Antibody recognition of a DUF6858 family protein

The target was a DUF6858 family protein from Thauera sp.: MQSKLLADKYPIHVLELAKNETEYAHLDDLLKAIEARAAADPTVRLIATFDHLSHTRQIGGEIRPDILAAKNLIFCFGVKLLDPAMMAVRPRSIGFAELPDRFVVSFLEAPMPEANRKMIEWVSALRKAA

The starting antibody Fv was: VH: QVQLQQSGPGLVKPSGTLSLTCAVSGASILDDVFWSWVRQSPGRGLEWIGGILSDGDTEYSPSLKSRVTMSVDQPKNQFSLHLTSVTAADTAVYYCARYRPRIMYWGQGTLVTVSS VL: DIQLTQSPSSLSVSVGDRVTITCRASQAVIDLLAWYQQKPGKAPKLLLYAASRLHSGVPSRFSGSGSGTDFTLTISSLQPEDFATYYCQHHWSGIFFGGGTKVEIK

Structure prediction before any mutation:
Amino acid sequence: MQSKLLADKYPIHVLELAKNETEYAHLDDLLKAIEARAAADPTVRLIATFDHLSHTRQIGGEIRPDILAAKNLIFCFGVKLLDPAMMAVRPRSIGFAELPDRFVVSFLEAPMPEANRKMIEWVSALRKAA
Amino acid sequence: QVQLQQSGPGLVKPSGTLSLTCAVSGASILDDVFWSWVRQSPGRGLEWIGGILSDGDTEYSPSLKSRVTMSVDQPKNQFSLHLTSVTAADTAVYYCARYRPRIMYWGQGTLVTVSS
Amino acid sequence: DIQLTQSPSSLSVSVGDRVTITCRASQAVIDLLAWYQQKPGKAPKLLLYAASRLHSGVPSRFSGSGSGTDFTLTISSLQPEDFATYYCQHHWSGIFFGGGTKVEIK
Repeated sequence: MQSKLLADKYPIHVLELAKNETEYAHLDDLLKAIEARAAADPTVRLIATFDHLSHTRQIGGEIRPDILAAKNLIFCFGVKLLDPAMMAVRPRSIGFAELPDRFVVSFLEAPMPEANRKMIEWVSALRKAA
Repeated sequence: QVQLQQSGPGLVKPSGTLSLTCAVSGASILDDVFWSWVRQSPGRGLEWIGGILSDGDTEYSPSLKSRVTMSVDQPKNQFSLHLTSVTAADTAVYYCARYRPRIMYWGQGTLVTVSS
Repeated sequence: DIQLTQSPSSLSVSVGDRVTITCRASQAVIDLLAWYQQKPGKAPKLLLYAASRLHSGVPSRFSGSGSGTDFTLTISSLQPEDFATYYCQHHWSGIFFGGGTKVEIK
């Protein structure tokens, strides 16, 4: 798992996972694995899955040819909504992309250490020793 | 330009409550950052106390969490620290900090002495 | 909690020396590690984050390496303004600092 600045600006965490480094064959299997981990945590509310590749195709957008699938798992931490402007940064998402030889799993860095750690643990667990 | 200005008493009696406030200028307290407190003593070096998000969510150091509370005062653009039941071991320089998960902005520091 | 152990606790060095400071975590923190410089009477100043990423405005003589449990801060050629105390810090489970390494003039 690696910390990066997307577009030299947005701090993200990224796992590039070769298809032989995981027991999961398809992007949906990775997504379901993370979904199960999040569902087991009572402080986390699962919200939705978004198919970004299908969306981009439907609106006629440009897609890099080697992106075979792209989805977002949408969820939220926290139990309070005390500032209406927080809707700009909530809910959170973990993004999944499938390439011919690997998966790319990424998310925006959380300012609260515990929330950030949970997402890192969920994503890091996708890499299985065999 | 972000600036953090600390205020609060520098002397607290044993068993009392340490209370400090950090005024934020050049940024909004509502920013999506972790408004944090860190203290420094000769015996323990730098020690994170905890932090608060603009929505009131907190994370406290496990060693201090039973004695710590924090709050945000949105109209005043400030956040505050309260540490109860203080002893001489709580004597330190206290810093407020803007954490995103690294500290680029610190307050000026306040020496708080716990003494009878 | 994940403890950070810095080595050495102090160094006596000369201008121009290569300085290496180590930080060991009691459990893996991946690359969630930062380095700070502190001069007497002042708040700490961020040098590096994500183990090896140089903060804006920090001179290129500072570098960081490591991941997991073992990390190093290197100053390739010490300058007079680099005499200070250096701290590592992780944000894996909370925010925790190492004990510090004081770099002194000899």

All structures and binding outcomes here came from computation, not measurement. Antibody residues are marked HC (heavy chain) or LC (light chain) and numbered sequentially along each; unmarked residues are the target's.

The first variant, LC S93G, replaced a serine that grazed R117. The swap seemed to help predicted binding greatly and was kept. Glycine lay lightly against P113, E114 and R117, contacts too faint to explain the gain; it may have allowed a closer fit or an easier backbone turn.

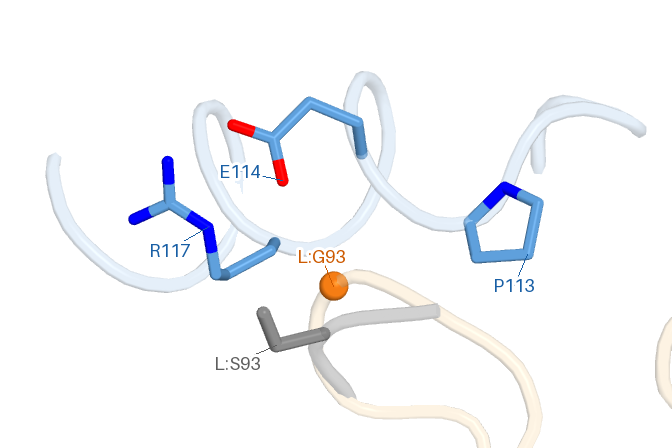
LC S93G beside P113, E114 and R117, with the old side chain gray, the new orange and target residues blue. Each close-up shows one of several predicted models, with close polar atoms joined by dashes; the text goes by what most predictions agree on, which may be fewer bonds.

HC D32I/LC L32F/LC A50L changed an aspartate salt-bridged to R92, a leucine against I120 and an alanine near S3. The combination severely compromised predicted affinity. The new residues added packing on M86, H13 and S3 respectively, which probably could not repay the lost salt bridge.

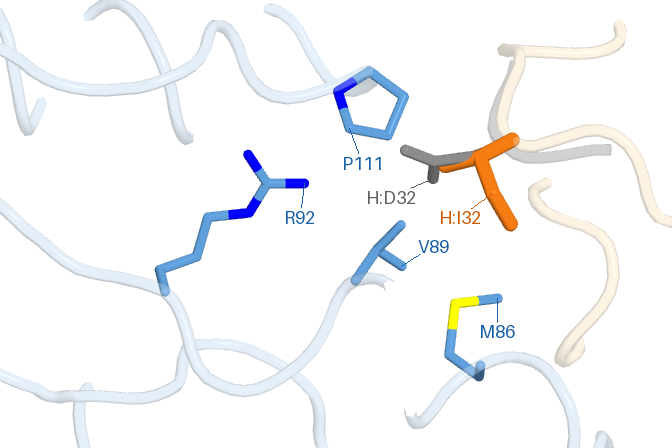
HC D32I with target M86, V89, R92 and P111.

HC D32L/HC E59I/HC R102Y replaced the partners of R92, the E114 backbone and E109, respectively. Modeling suggested that the binder lost much of its affinity. No reliable pose emerged, though removing two salt bridges and a hydrogen bond was a plausible cause.

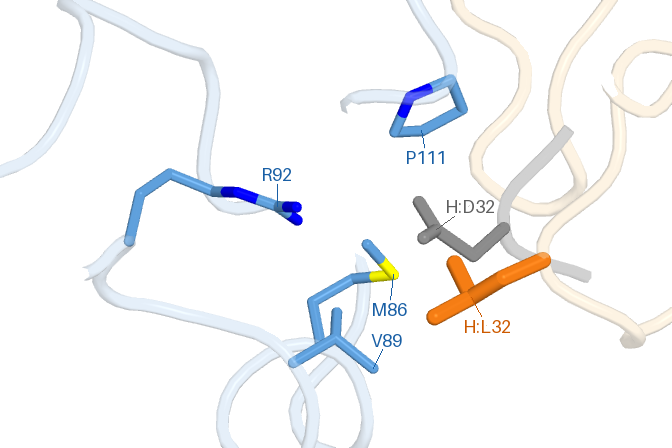
HC D32L with target M86, V89, R92 and P111.

HC E59L/HC R102V/LC L32R again changed the partners of E114 and E109, along with the leucine against I120. This amounted to a large predicted downgrade. The antibody could not be placed with confidence; lost polar bonds or a charge beside nonpolar I120 might have been responsible.

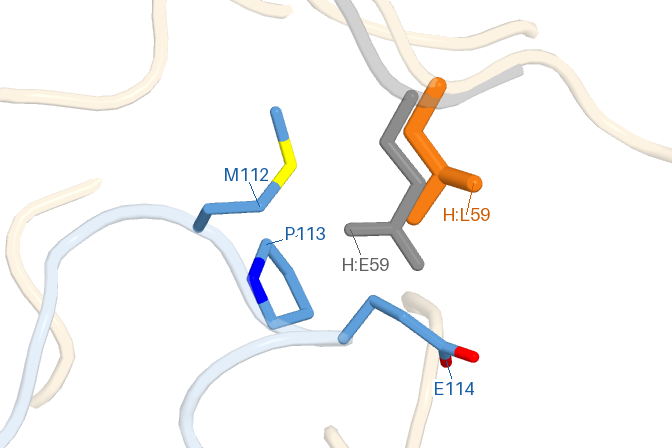
HC E59L with target M112, P113 and E114.

HC S54N/LC W92S/LC G93S altered a serine near M86, a tryptophan lying across R117, I120 and E121, and the new glycine. These swaps seemed to hurt predicted binding badly. The pose was uncertain, but serine could hardly have replaced the tryptophan's broad surface.

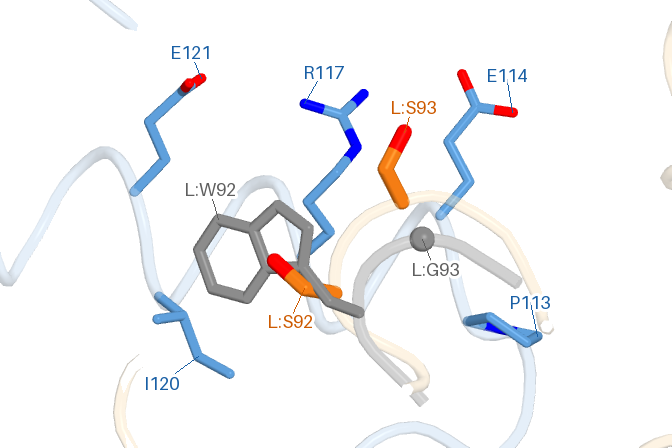
LC W92S/LC G93S with target P113, E114, R117, I120 and E121.

HC E59R/HC R100F/LC W92Y exchanged the residues hydrogen-bonded to the E114 and E109 backbones, plus the same tryptophan. The set compromised predicted affinity. Phenylalanine packed broadly around E109, but both hydrogen bonds vanished and tyrosine fell short of E121, losses that probably outweighed the packing.

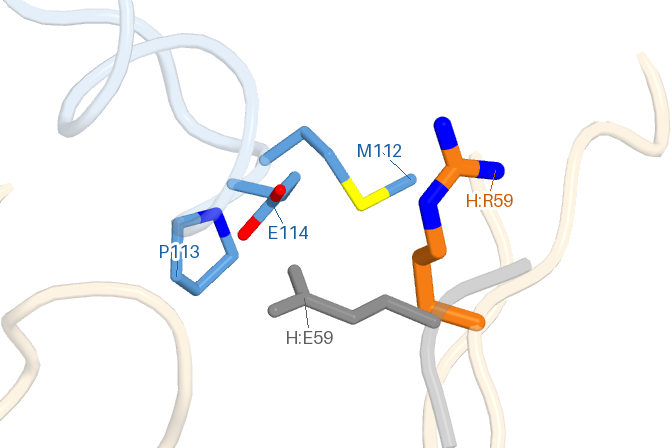
HC E59R with target M112, P113 and E114.

HC F34L/HC E59Q/HC Y99F changed three residues resting on P113, including the glutamate close to acidic E114. In the model the binder gained affinity, making this the best design so far. Leucine still covered P111 through P113, while phenylalanine only brushed P111. Glutamine kept the bond to the E114 backbone without the like charge, a likely benefit, though not one tested alone.

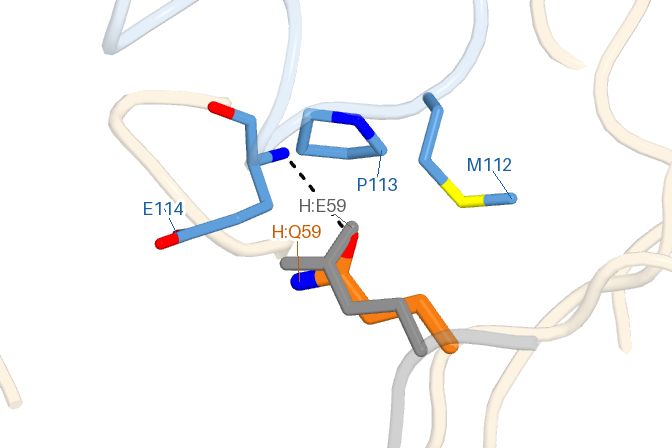
HC E59Q with target M112, P113 and E114.

HC Q59E/LC D31S/LC G93S replaced that glutamine, an aspartate hydrogen-bonded to S3, and the glycine near R117. The result was a steep downgrade in predicted binding. Like charges met again at E114, the S3 bonds disappeared and serine displaced the favorable glycine; each may have contributed.

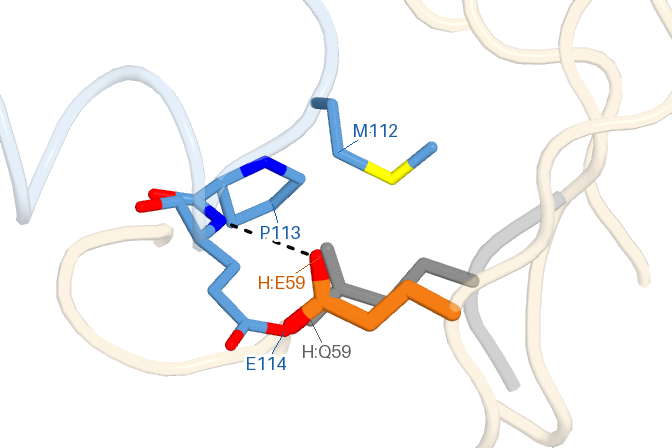
HC Q59E with target M112, P113 and E114.

HC S54G/HC R102S/LC H91S shortened a serine near D83 and M86, an arginine that by then only grazed L5, and a histidine hydrogen-bonded to E109. The swaps seemed to help predicted binding and were all carried forward. Neither new HC residue held a steady contact, LC S91 brushed P113, and HC L30 regained D83. These contacts did not readily explain the gain.

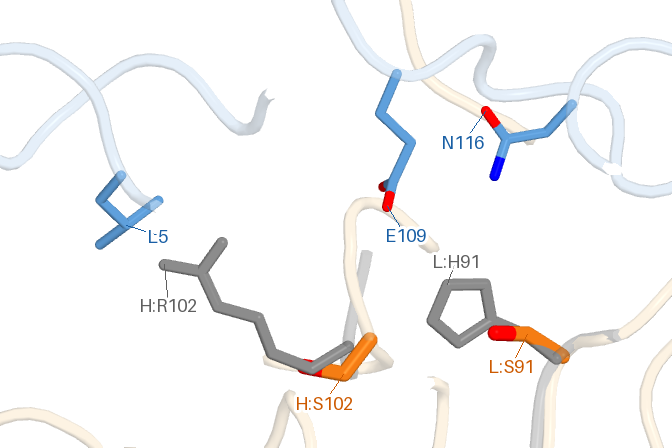
LC H91S/HC R102S with target L5, E109 and N116.

HC D32G/HC V33L/HC Q59I changed the partner of R92, a valine near P111 and the glutamine bonded to E114. Together they sharply compromised predicted affinity. The salt bridge and the E114 bond were lost, as was the hold of HC R100 on the E109 backbone, suggesting that these polar anchors mattered.

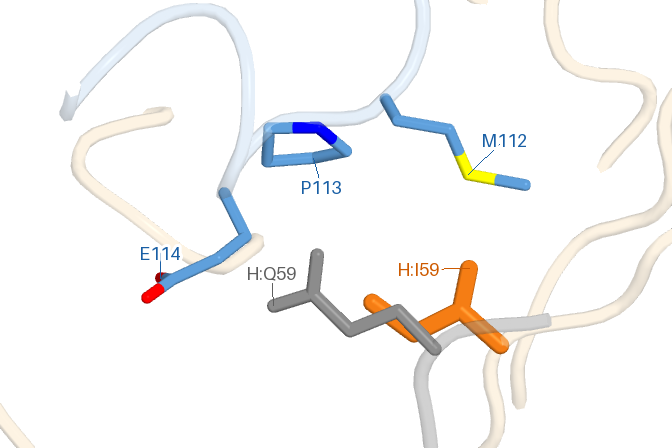
HC Q59I with target M112, P113 and E114.

HC D57E/LC D31Y/LC G93K enlarged residues touching M112, S3 and R117, respectively. Modeling indicated a large loss of affinity. Glutamate reached R90, tyrosine bonded to H13 and lysine lay against R117, but the S3 and E114 hydrogen bonds disappeared. Lysine may also have crowded a site suited to glycine.

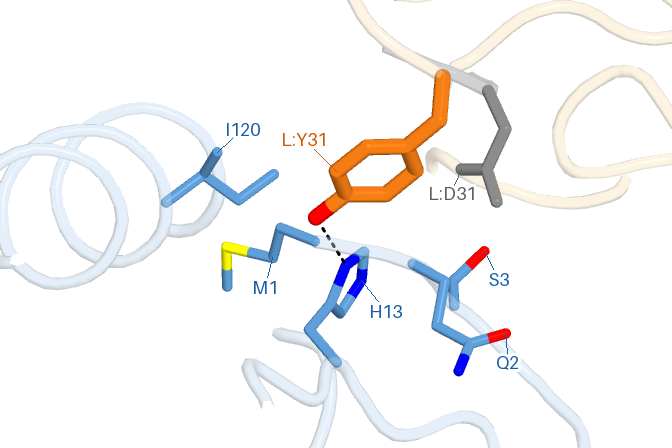
LC D31Y with target M1, Q2, S3, H13 and I120.

HC L34I replaced the leucine covering P111, M112 and P113 with its isomer. It proved a major predicted downgrade and left no dependable pose. Isoleucine branches nearer the backbone than leucine or the original phenylalanine, so shape was the likely problem.

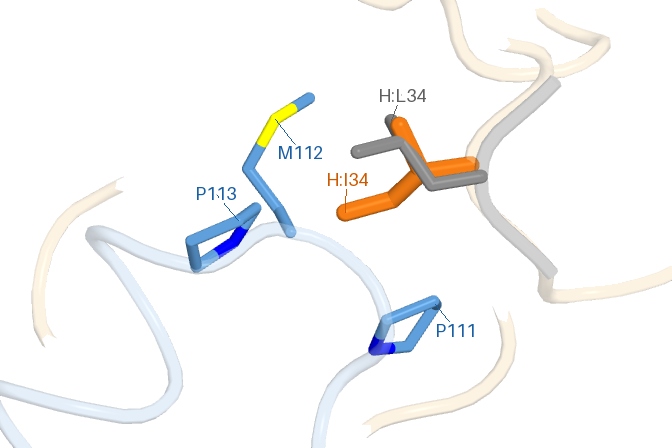
HC L34I, laid onto the earlier design's pose, with target P111, M112 and P113.

HC Q59Y/HC R100F/LC W92N altered the partners of the E114 and E109 backbones and the tryptophan on the target helix. This seemed to hurt predicted binding greatly. Both new rings packed without their predecessors' hydrogen bonds, and asparagine only skimmed R117 and I120, probably too small to cover them.

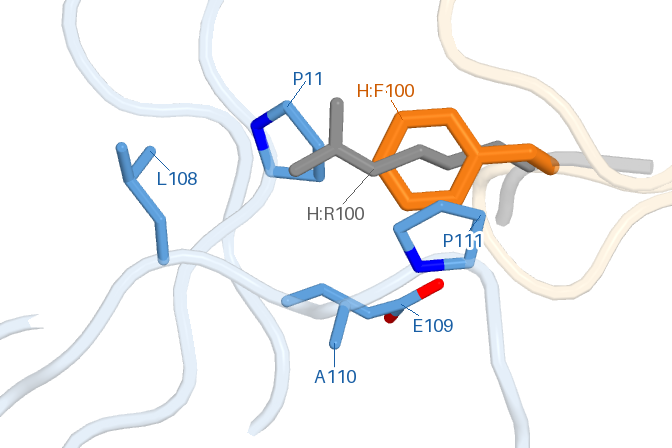
HC R100F with target P11, L108, E109, A110 and P111.

HC L34E put a charge in place of the leucine on P111 through P113. The swap compromised predicted affinity. Glutamate made only glancing contact there, and neighboring packing loosened, as might be expected of a carboxylate facing nonpolar proline and methionine side chains.

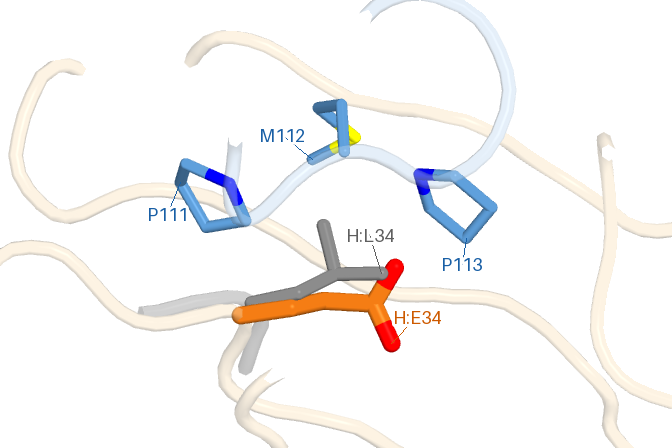
HC L34E with target P111, M112 and P113.

LC G93S alone returned serine to the position beside P113, E114 and R117. Modeling suggested that the binder lost affinity. Serine made the same faint contacts, while HC R100 slipped off P111, so the preference for glycine may have reflected loop geometry.

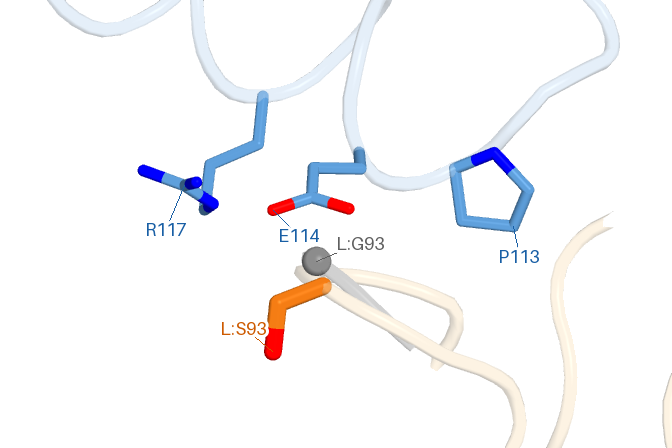
LC G93S with target P113, E114 and R117.

HC R100N/LC L32F/LC I95L changed the arginine on P11, P111 and the E109 backbone, a leucine grazing H13 and I120, and an isoleucine on P113. The prediction was a large downgrade. Phenylalanine packed against H13 and I120, but the other two scarcely reached the target and LC D31 lost its bond to the S3 backbone, apparently a poor trade.

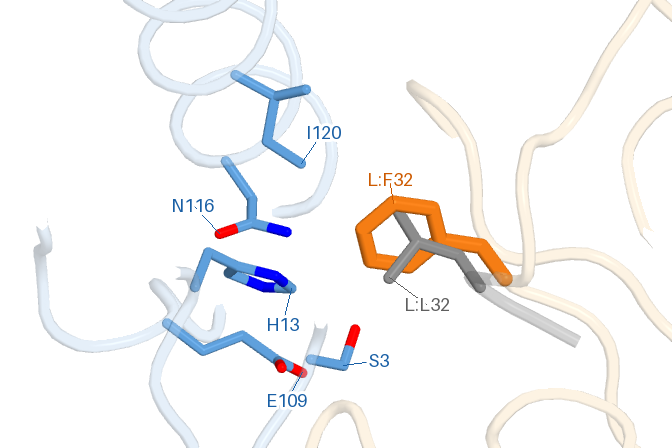
LC L32F with target S3, H13, E109, N116 and I120.

HC D55F/HC T58L/LC L32A replaced an aspartate on M86, a threonine near M112 and the leucine near I120. The swaps seemed to hurt predicted binding severely. Phenylalanine spread over D83, A85, M86 and V89, yet HC L30 left D83, HC D57 left M112 and HC R100 lost its E109 bond. The added bulk may have shifted the heavy chain.

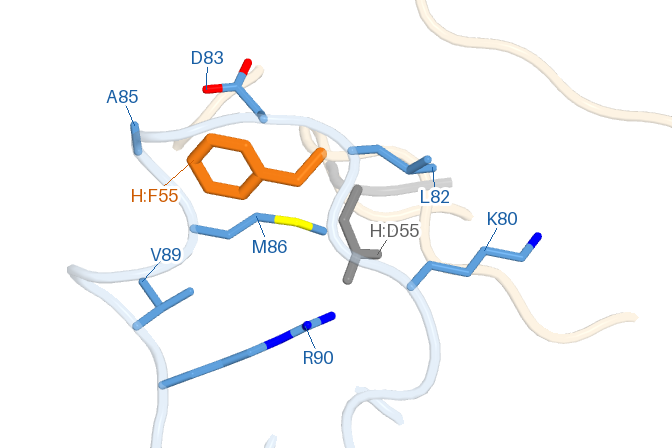
HC D55F with target K80, L82, D83, A85, M86, V89 and R90.

The best design overall combined LC S93G, HC F34L/HC E59Q/HC Y99F and HC S54G/HC R102S/LC H91S. It had a confidently modeled interface and was predicted to bind far better than the start.

Its sequence was: VH: QVQLQQSGPGLVKPSGTLSLTCAVSGASILDDVLWSWVRQSPGRGLEWIGGILGDGDTQYSPSLKSRVTMSVDQPKNQFSLHLTSVTAADTAVYYCARFRPSIMYWGQGTLVTVSS VL: DIQLTQSPSSLSVSVGDRVTITCRASQAVIDLLAWYQQKPGKAPKLLLYAASRLHSGVPSRFSGSGSGTDFTLTISSLQPEDFATYYCQHSWGGIFFGGGTKVEIK

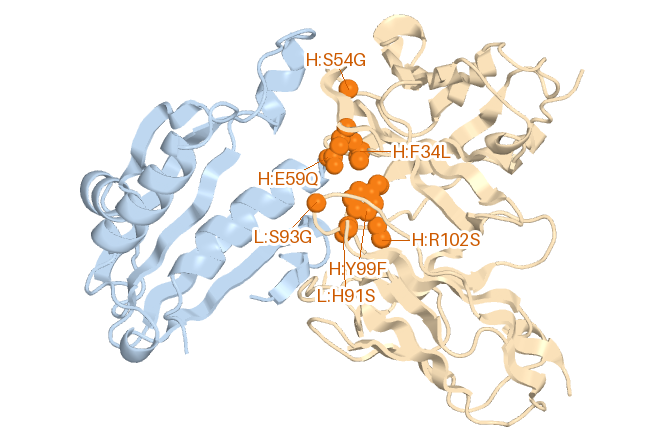
The final complex, with the target pale blue, the binder pale orange and side chains that differ from the start as orange spheres.

The predictions favored a binder fitted closely around target P111 through E114. That meant leucine at HC 34, where isoleucine and glutamate each fared worse; neutral, hydrogen-bonding glutamine at HC 59; nonpolar support from HC L53 and LC I95; and glycine at LC 93, the one gain isolated by a single swap.

Around this center they favored acidic HC D32 against R92, HC R100 bonded to the E109 backbone, LC D31 bonded to S3, and the broad ring of LC W92 across R117, I120 and E121, although the evidence for these came only from combined swaps. Small residues sufficed at HC 54, HC 102 and LC 91. The models argued against placing an acid beside E114 and, most consistently, against giving up polar anchors for more hydrophobic contact.